# Reading a nanobody interface on a Pseudomonas integrase

The starting design is a 124-residue nanobody that sets all three of its CDR loops against a mostly helical patch of an integrase from Pseudomonas. Structures and outcomes here all come from computational prediction, and no binding has been measured.

Target sequence, possibly one domain of the protein: MDVVKTLKPGKNGTKRLVEIYGDDLVAVRYRLDSKRQLSYTTVELIIERKPAPDKGINRTAQRIYQNRQTVGLRILRHETDLQRLVKSHGAKWQPARQVWLMRRGDAIKLGLSERIIEP

Starting nanobody: QVQLVESGGGLVQAGGSLTLSCVASGRTSSIRYMGWFRQAPGKEREFVAAILLTADYTNYADSVKGRFTISRDDAKNTVYLQMNSLKPEETAVYYCAAARNINFEKNPERALYWGQGTQVTVSS

Predicted starting complex, target first:
Amino acid sequence: MDVVKTLKPGKNGTKRLVEIYGDDLVAVRYRLDSKRQLSYTTVELIIERKPAPDKGINRTAQRIYQNRQTVGLRILRHETDLQRLVKSHGAKWQPARQVWLMRRGDAIKLGLSERIIEP
Amino acid sequence: QVQLVESGGGLVQAGGSLTLSCVASGRTSSIRYMGWFRQAPGKEREFVAAILLTADYTNYADSVKGRFTISRDDAKNTVYLQMNSLKPEETAVYYCAAARNINFEKNPERALYWGQGTQVTVSS
């Protein structure tokens, strides 16, 4: 899903979203998924503010947090052996998004980090 | 760095069998897959088989399914390719490869490490 346009808060077309999200709004992005013939409007939000820790601790905490998050995996219909692999390691099929859901850390362990669908 | 050393190549008659070995040494903690590619004279390097090192997963090129078996011995950091019912068109240099990501199967440039190759010759 490709970003085709990014608007900063306050630009024309963002007024409603600024009213909804306020100072948490970082950006509004328009996206195109040509395979599904869909366009999306997405927002980037600040969800947590805290003091910046020292560099080493911050990086470690971010890695742990990211590895626990559930991510979508790009696995094609004909890649049935790969589907069995991720299913046997706890992945769940999500029909609405047509992706396999798995923890990021597990996907990396299986060598599937380049199959992760990023926002 | 990871070094890959292939062995087991040679001359075999059509219908025969051969086992290739690839020993990995060095800092192997970053690799997730090992596999085999082959390159016949005048042709592009093609995928043969791959094995995941952290779970039970193997993949084979359609042309070798049922005849070739990839396996591993974790204690020896070694991957094997058992090749049965060999055909003359399978004459090639066979290369061991190691990768972090599964994408190397279709994109050999994504492999992190390569061996120097071992010749397999299948006579009629």
């Amino acid at each position: 899903m490709d970003v085709v346009k990014t608007l900063k808060p306050g630009k024309n077309g963002t007024k409603r979203l600024v009213e909804i999200y306020g100072d948490d709004l970082v950006a509004v992005r328009y996206r195109l998924d040509s395979k599904r013939q869909l366009s999306y409007t997405t927002v980037e939000l600040i969800i947590e503010r805290k003091p910046a820790p020292d560099k080493g601790i911050n990086r470690t905490a971010q890695r742990i947090y990211q590895n626990r998050q559930t991510v979508g995996l790009r696995i094609l219909r004909h890649e049935t052996d790969l589907q069995r692999l991720v299913k046997s390691h706890g992945a769940k099929w999500q029909p609405a998004r047509q992706v396999w859901l798995m923890r990021r850390g597990d996907a990396i362990k299986l060598g599937l980090s380049e199959r992760i669908i990023e926002p | 760095q990871v070094q890959l050393v292939e062995s087991g190549g040679g001359l075999v008659q059509a219908g025969g069998s051969l086992t290739l070995s690839c020993v990995a040494s060095g800092r192997t903690s970053s690799i997730r897959y090992m596999g085999w590619f082959r390159q016949a004279p005048g042709k592009e390097r093609e995928f043969v088989a791959a094995i995941l090192l952290t779970a039970d997963y193997t993949n084979y090129a359609d042309s070798v399914k049922g005849r070739f078996t990839i396996s591993r011995d974790d204690a020896k950091n070694t991957v094997y390719l058992q090749m049965n019912s060999l055909k003359p068109e399978e004459t090639a240099v066979y290369y061991c490869a190691a990768a972090r990501n599964i994408n190397f199967e279709k994109n050999p440039e994504r492999a992190l490490y390569w061996g120097q190759g071992t010749q397999v010759t299948v006579s009629s």

Residues are numbered sequentially along each chain, not by an antibody scheme. In CDR1, R32 and Y33 hydrogen-bond to the target's backbone from I108 to L110. In CDR2, T54 bonds to the backbone of target K109, while L52 and Y57 between them cover target D81, L82, L85 and L110. In CDR3, I102 lies against target L82, L112 and R115, and N101, N103 and R110 make polar contacts with target S113, E114 and R115.

Every edit is made in the nanobody, and each mutant is built on and compared with the running best, initially the starting design.

## The salt bridge and the leucine patch

Is the R110N mutant predicted to be better, worse or tied?

Result: Worse. The binder's R110 forms a salt bridge with target E114. Asparagine is shorter and neutral, so it cannot supply that charge pairing, which may be why the mutant has no reliable placement on the target.

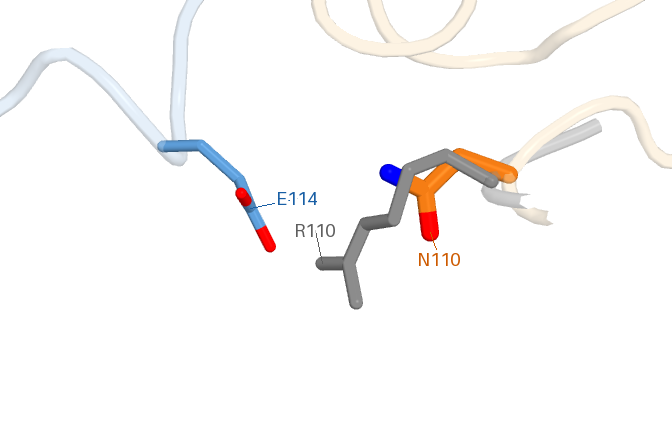
R110N beside target E114, with the old side chain in gray, the new one in orange and target residues in blue. Here and below, any dashes link polar atoms that lie close in one sampled model; some don't hold up in repeat predictions, and the text doesn't count them.

Does Y33S improve predicted binding?

Result: No, it is a large regression. The binder's Y33 rests against target L110 and G111 and hydrogen-bonds to the L110 backbone. Serine keeps a hydroxyl but probably lacks the reach and surface for either job, and the docking becomes uncertain.

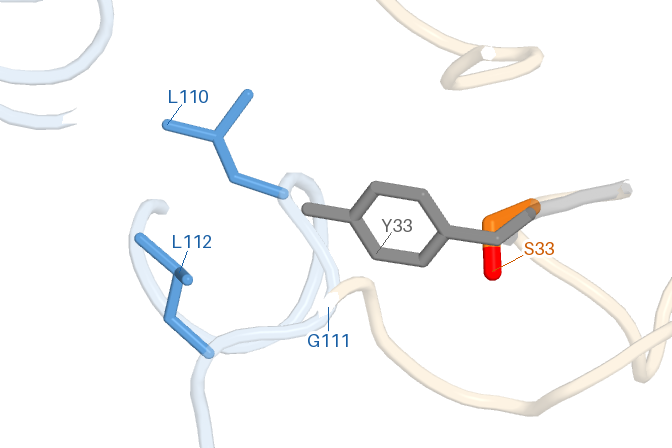
Y33S, overlaid on the earlier pose, with target L110, G111 and L112.

What is the expected outcome of L52F together with I102L?

Result: Probably much diminished binding. The binder's L52 sits against target L85 and L110, and its I102 against L82, L112 and R115. Both replacements are hydrophobic, but one adds bulk and the other moves a branch. No dependable pose emerges, suggesting that shape matters, though either edit could be responsible.

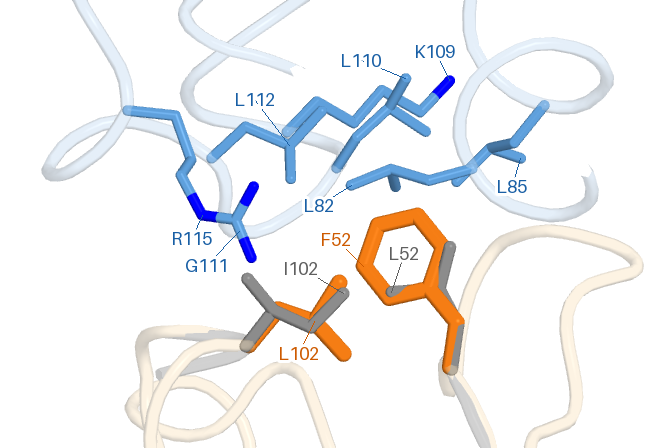
L52F and I102L, overlaid on the earlier pose, with target residues including L82, L85, L110 and L112.

How do A55D and R100K together change predicted binding?

Result: They erode it severely, and the complex is no longer modelled with confidence. The binder's A55 only grazes target L85, H89 and L110, and R100 only grazes G111. A carboxylate beside leucines could be costly, but this mutant cannot separate the edits.

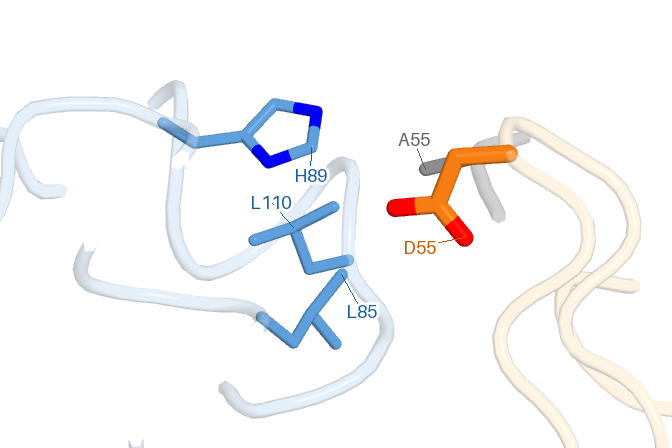
A55D, overlaid on the earlier pose, with target L85, H89 and L110.

## Polar contacts and the rim of the site

In which direction does N103K move predicted binding?

Result: Sharply downward. The binder's N103 hydrogen-bonds to both target E114 and R115, a job suited to an amide that can donate and accept. Lysine only donates, and would bring positive charge near R115. That mismatch may explain why no convincing pose remains.

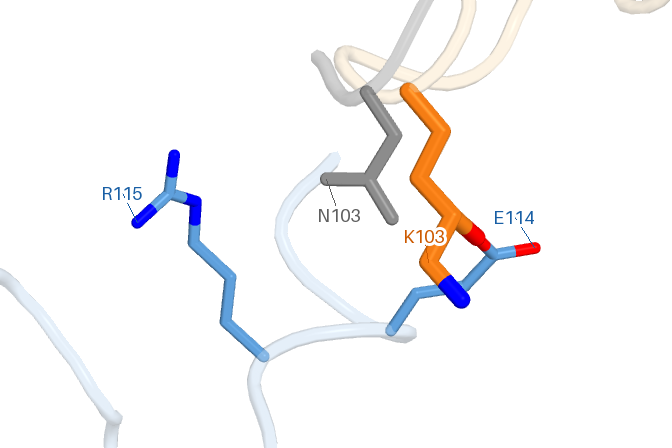
N103K with target E114 and R115.

Does Y57R come out better, worse or tied in the prediction?

Result: Far worse. The ring of the binder's Y57 lies across target D81, L82 and L85. Arginine might in principle pair with D81, but it is probably a poor cover for the leucines, and the mutant finds no settled position.

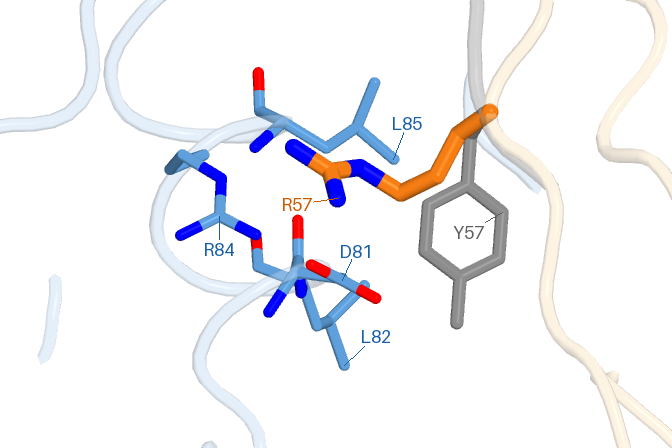
Y57R, overlaid on the earlier pose, with target D81, L82, R84 and L85.

Is R110H an improvement in predicted binding?

Result: No, a regression, with no trustworthy pose. Histidine is shorter than arginine and mostly uncharged at neutral pH, so it is likely a poor substitute in the salt bridge to target E114.

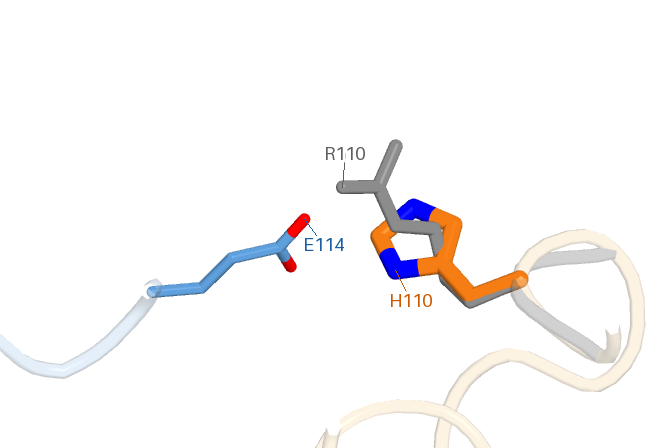
R110H, overlaid on the earlier pose, with target E114.

What should we expect from N101D?

Result: Probably much weaker binding. The binder's N101 hydrogen-bonds to target S113 and leans on E114. Aspartate has nearly the same shape but adds a negative charge. The mutant's placement is too uncertain for its contacts to tell us what goes wrong.

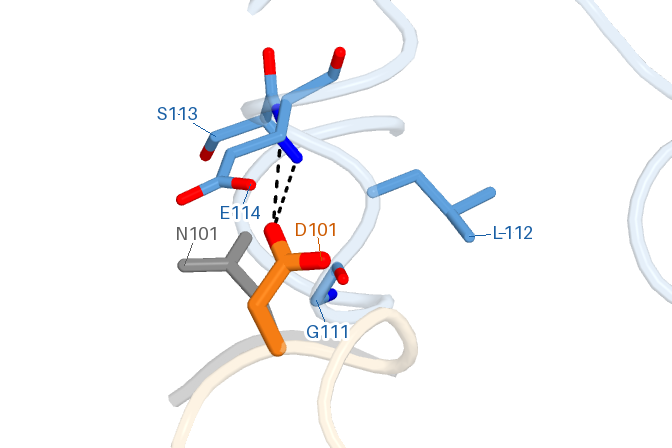
N101D with target G111, L112, S113 and E114.

What does R100H do to predicted binding?

Result: It erodes it, leaving the docking in doubt. The binder's R100 makes only glancing contact with target G111, so direct contacts do not explain the loss. An effect on the shape of CDR3 is possible.

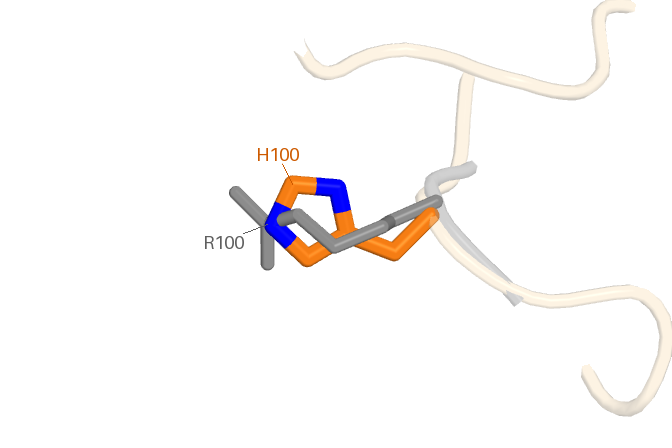
R100H, with no target residue close enough to be drawn.

Which way does predicted binding go with Y57K plus R100S?

Result: Steeply downward, with no reliable pose. Lysine removes the ring that covers target D81, L82 and L85, and serine replaces the arginine that brushes G111. Each position has already suffered from a single edit, so both may contribute.

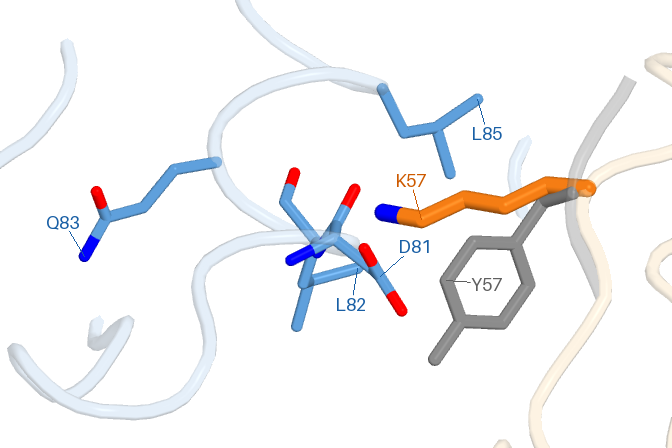
Y57K, overlaid on the earlier pose, with target D81, L82, Q83 and L85.

Is the mutant with R32K and R110L predicted to be better, worse or tied?

Result: Far worse. The binder's R32 hydrogen-bonds to the backbone of target I108 and K109 and lies against G111. Lysine keeps the charge but lacks arginine's broad, flat hydrogen-bonding group, while leucine at binder position 110 cannot form a salt bridge with target E114. The pose becomes uncertain, and the blame cannot be divided.

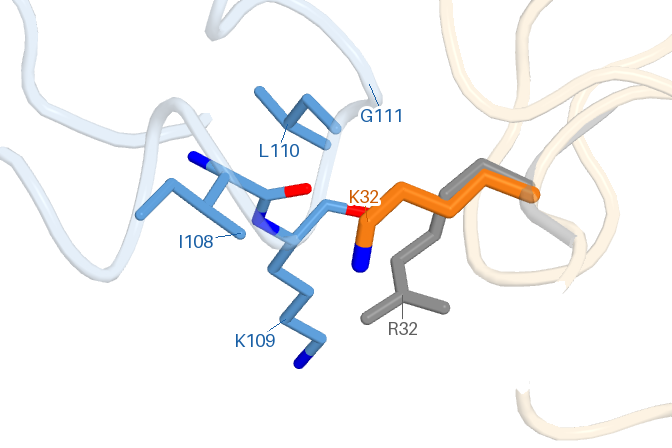
R32K, overlaid on the earlier pose, with target I108, K109, L110 and G111.

## Around the target's S113 and E114

Does N101S represent an improvement in predicted binding?

Result: No, it is about the same. Serine gives up the hydrogen bond to target S113, makes one to E114 instead and stays in contact with that glutamate. The exchange appears roughly even, and the starting design remains the running best.

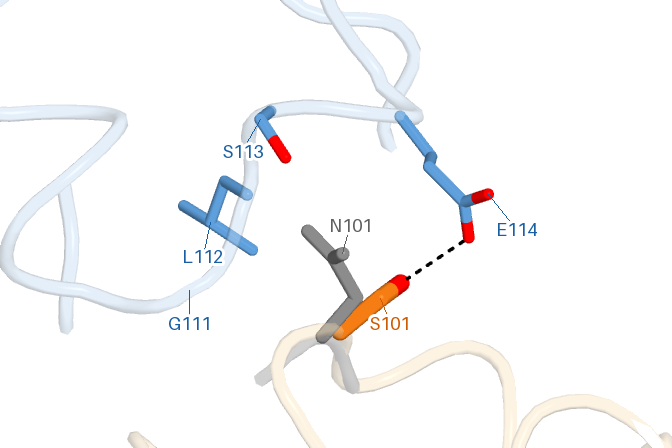
N101S with target G111, L112, S113 and E114.

What is the expected outcome of Y57F combined with N101D?

Result: Probably improved binding, and this mutant becomes the running best. The binder's F57 covers target D81, L82 and L85 just as tyrosine does, so the hydroxyl seems dispensable. D101 hydrogen-bonds to the backbone of target S113 and E114, despite lying near the like charge of E114. Backbone NH groups are good partners for a carboxylate, which may offset the repulsion.

Elsewhere, the binder's R110 now also leans on target E114, while R32 loses its bond to the K109 backbone and I102 its contact with L112. N101D alone is strongly unfavorable in the prediction, so its effect seems to depend on position 57, for reasons the contacts do not reveal. Y57F is not tested alone, and the gain belongs to the pair.

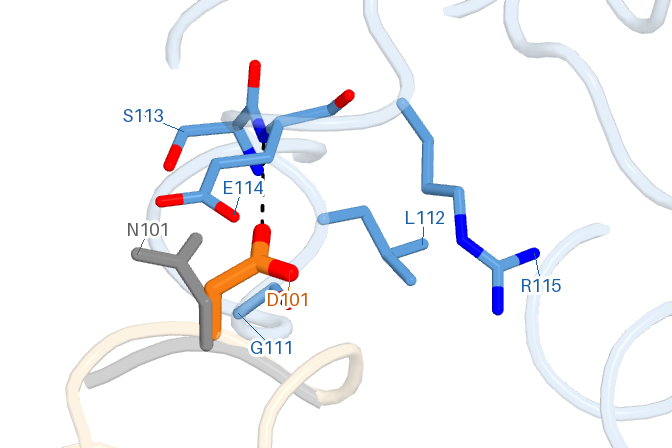
N101D with target G111, L112, S113, E114 and R115.

How does R110K change predicted binding?

Result: It boosts it, and K110 joins F57 and D101 in the running best. Like arginine, lysine lies against target E114 and forms a salt bridge with it. The binder's I102 also gains contact with target L112 and R115. Since asparagine and histidine both fall short at position 110, a long, positive side chain seems to be the requirement, and the slimmer lysine may let CDR3 settle more closely.

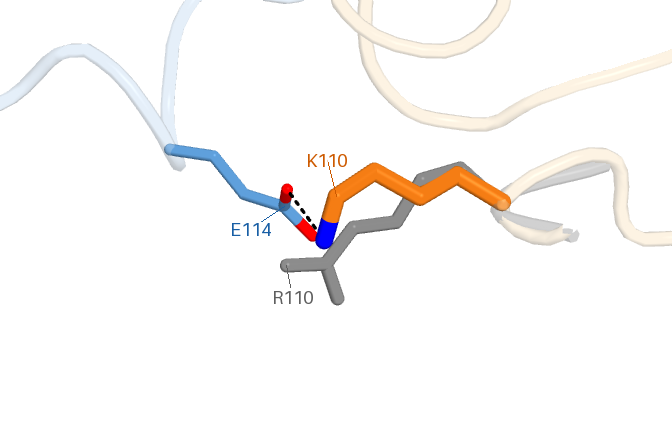
R110K with target E114.

## CDR1 and the middle of CDR3

In which direction does R32Q shift predicted binding?

Result: Far downward. In the running best, the binder's R32 bonds to the backbone of target I108 and rests on G111. Glutamine can donate hydrogen bonds too, but it is shorter and neutral, and no credible pose is found. Arginine's reach, charge or both probably matter at this helix end, where backbone carbonyls tend to be exposed.

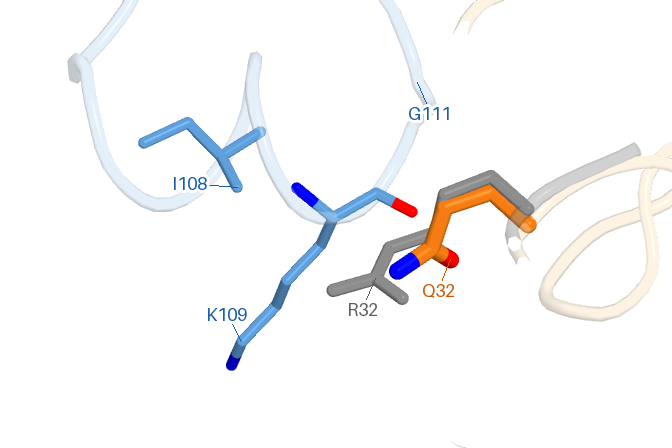
R32Q with target I108, K109 and G111.

Is I102T better, worse or a tie in the prediction?

Result: Far worse. Threonine keeps the backbone-to-backbone hydrogen bond with target G111 and adds a bond to R115, but loses isoleucine's snug contact with L82, L112 and R115. The binder's D101 now touches G111 but loses its bond to the E114 backbone, and N103 loses its bond to R115. A new polar contact apparently cannot replace the hydrophobic fit that helps seat this loop.

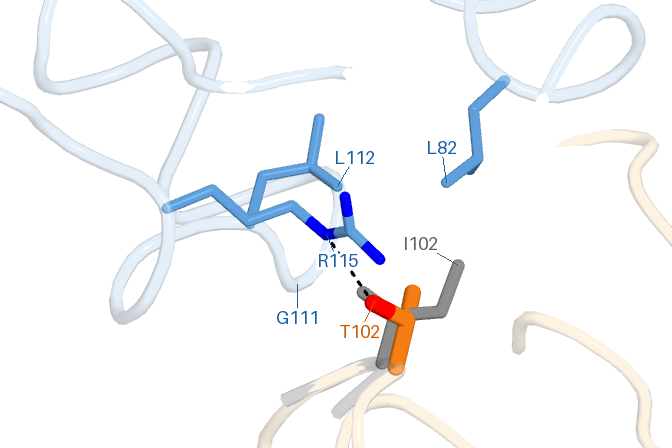
I102T with target L82, G111, L112 and R115.

Does D101S improve predicted binding?

Result: No, it is a regression. Serine removes the like-charge pairing with target E114, still touches that residue and hydrogen-bonds to it. However, aspartate's grip on the S113 and E114 backbone is gone, and the binder's I102 loses contact with target L112 and R115. With F57 and K110 present, aspartate seems to position the loop better, so the running best keeps it.

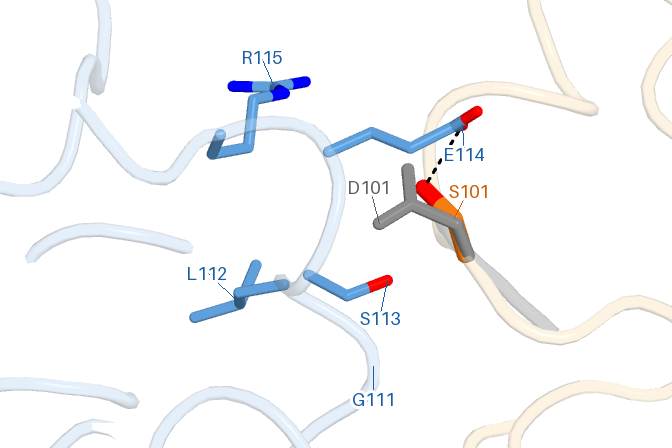
D101S with target G111, L112, S113, E114 and R115.

What is the expected outcome of E105V?

Result: Probably improved binding, and V105 is carried forward. Neither glutamate nor valine at this CDR3 position makes lasting contact with the target, so contacts do not explain the gain. Removing a negative charge or changing the loop's preferred shape could help, but both are guesses.

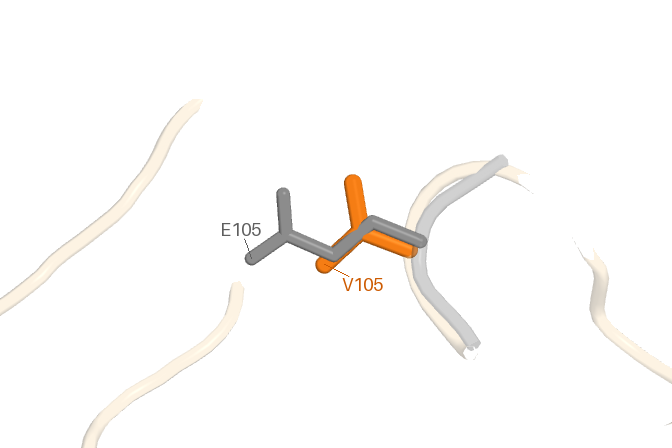
E105V, with no target residue close enough to be drawn.

## What this target wants

The best design overall carries Y57F, N101D, E105V and R110K. Its predicted binding is far better than that of the starting design, though confidence in the modelled interface is only moderate.

Final nanobody: QVQLVESGGGLVQAGGSLTLSCVASGRTSSIRYMGWFRQAPGKEREFVAAILLTADFTNYADSVKGRFTISRDDAKNTVYLQMNSLKPEETAVYYCAAARDINFVKNPEKALYWGQGTQVTVSS

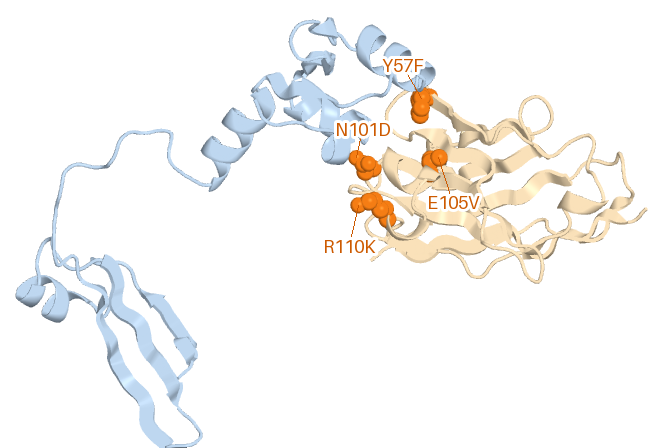
The whole final complex, with the target in pale blue, the binder in pale orange and side chains that differ from the start as orange spheres.

The predictions favor well-fitted hydrophobic cover for the target's leucines. Binder position 57 suits an aromatic ring over L82 and L85, and position 102 suits isoleucine against L82, L112 and R115. L52 covers target L85 and L110, although it is never edited alone.

They also favor hydrogen bonds to the target's backbone, from the binder's R32 to I108 and from Y33 to L110. T54 bonds to the K109 backbone and, in the final model, N59 bonds to target D81, but neither is tested.

Around target E114, the preferred set is a long positive side chain at binder position 110, ideally lysine, asparagine at 103, and aspartate at 101. That aspartate is favored only in designs that also have F57. Away from direct contact, valine is preferred to glutamate at binder position 105.

The changes to avoid, by these predictions, are a positive charge at binder position 57 or 103, a smaller polar residue at 32, 33 or 102, and a neutral one at 110. The binder's R100 is also best kept, even though it hardly meets the target.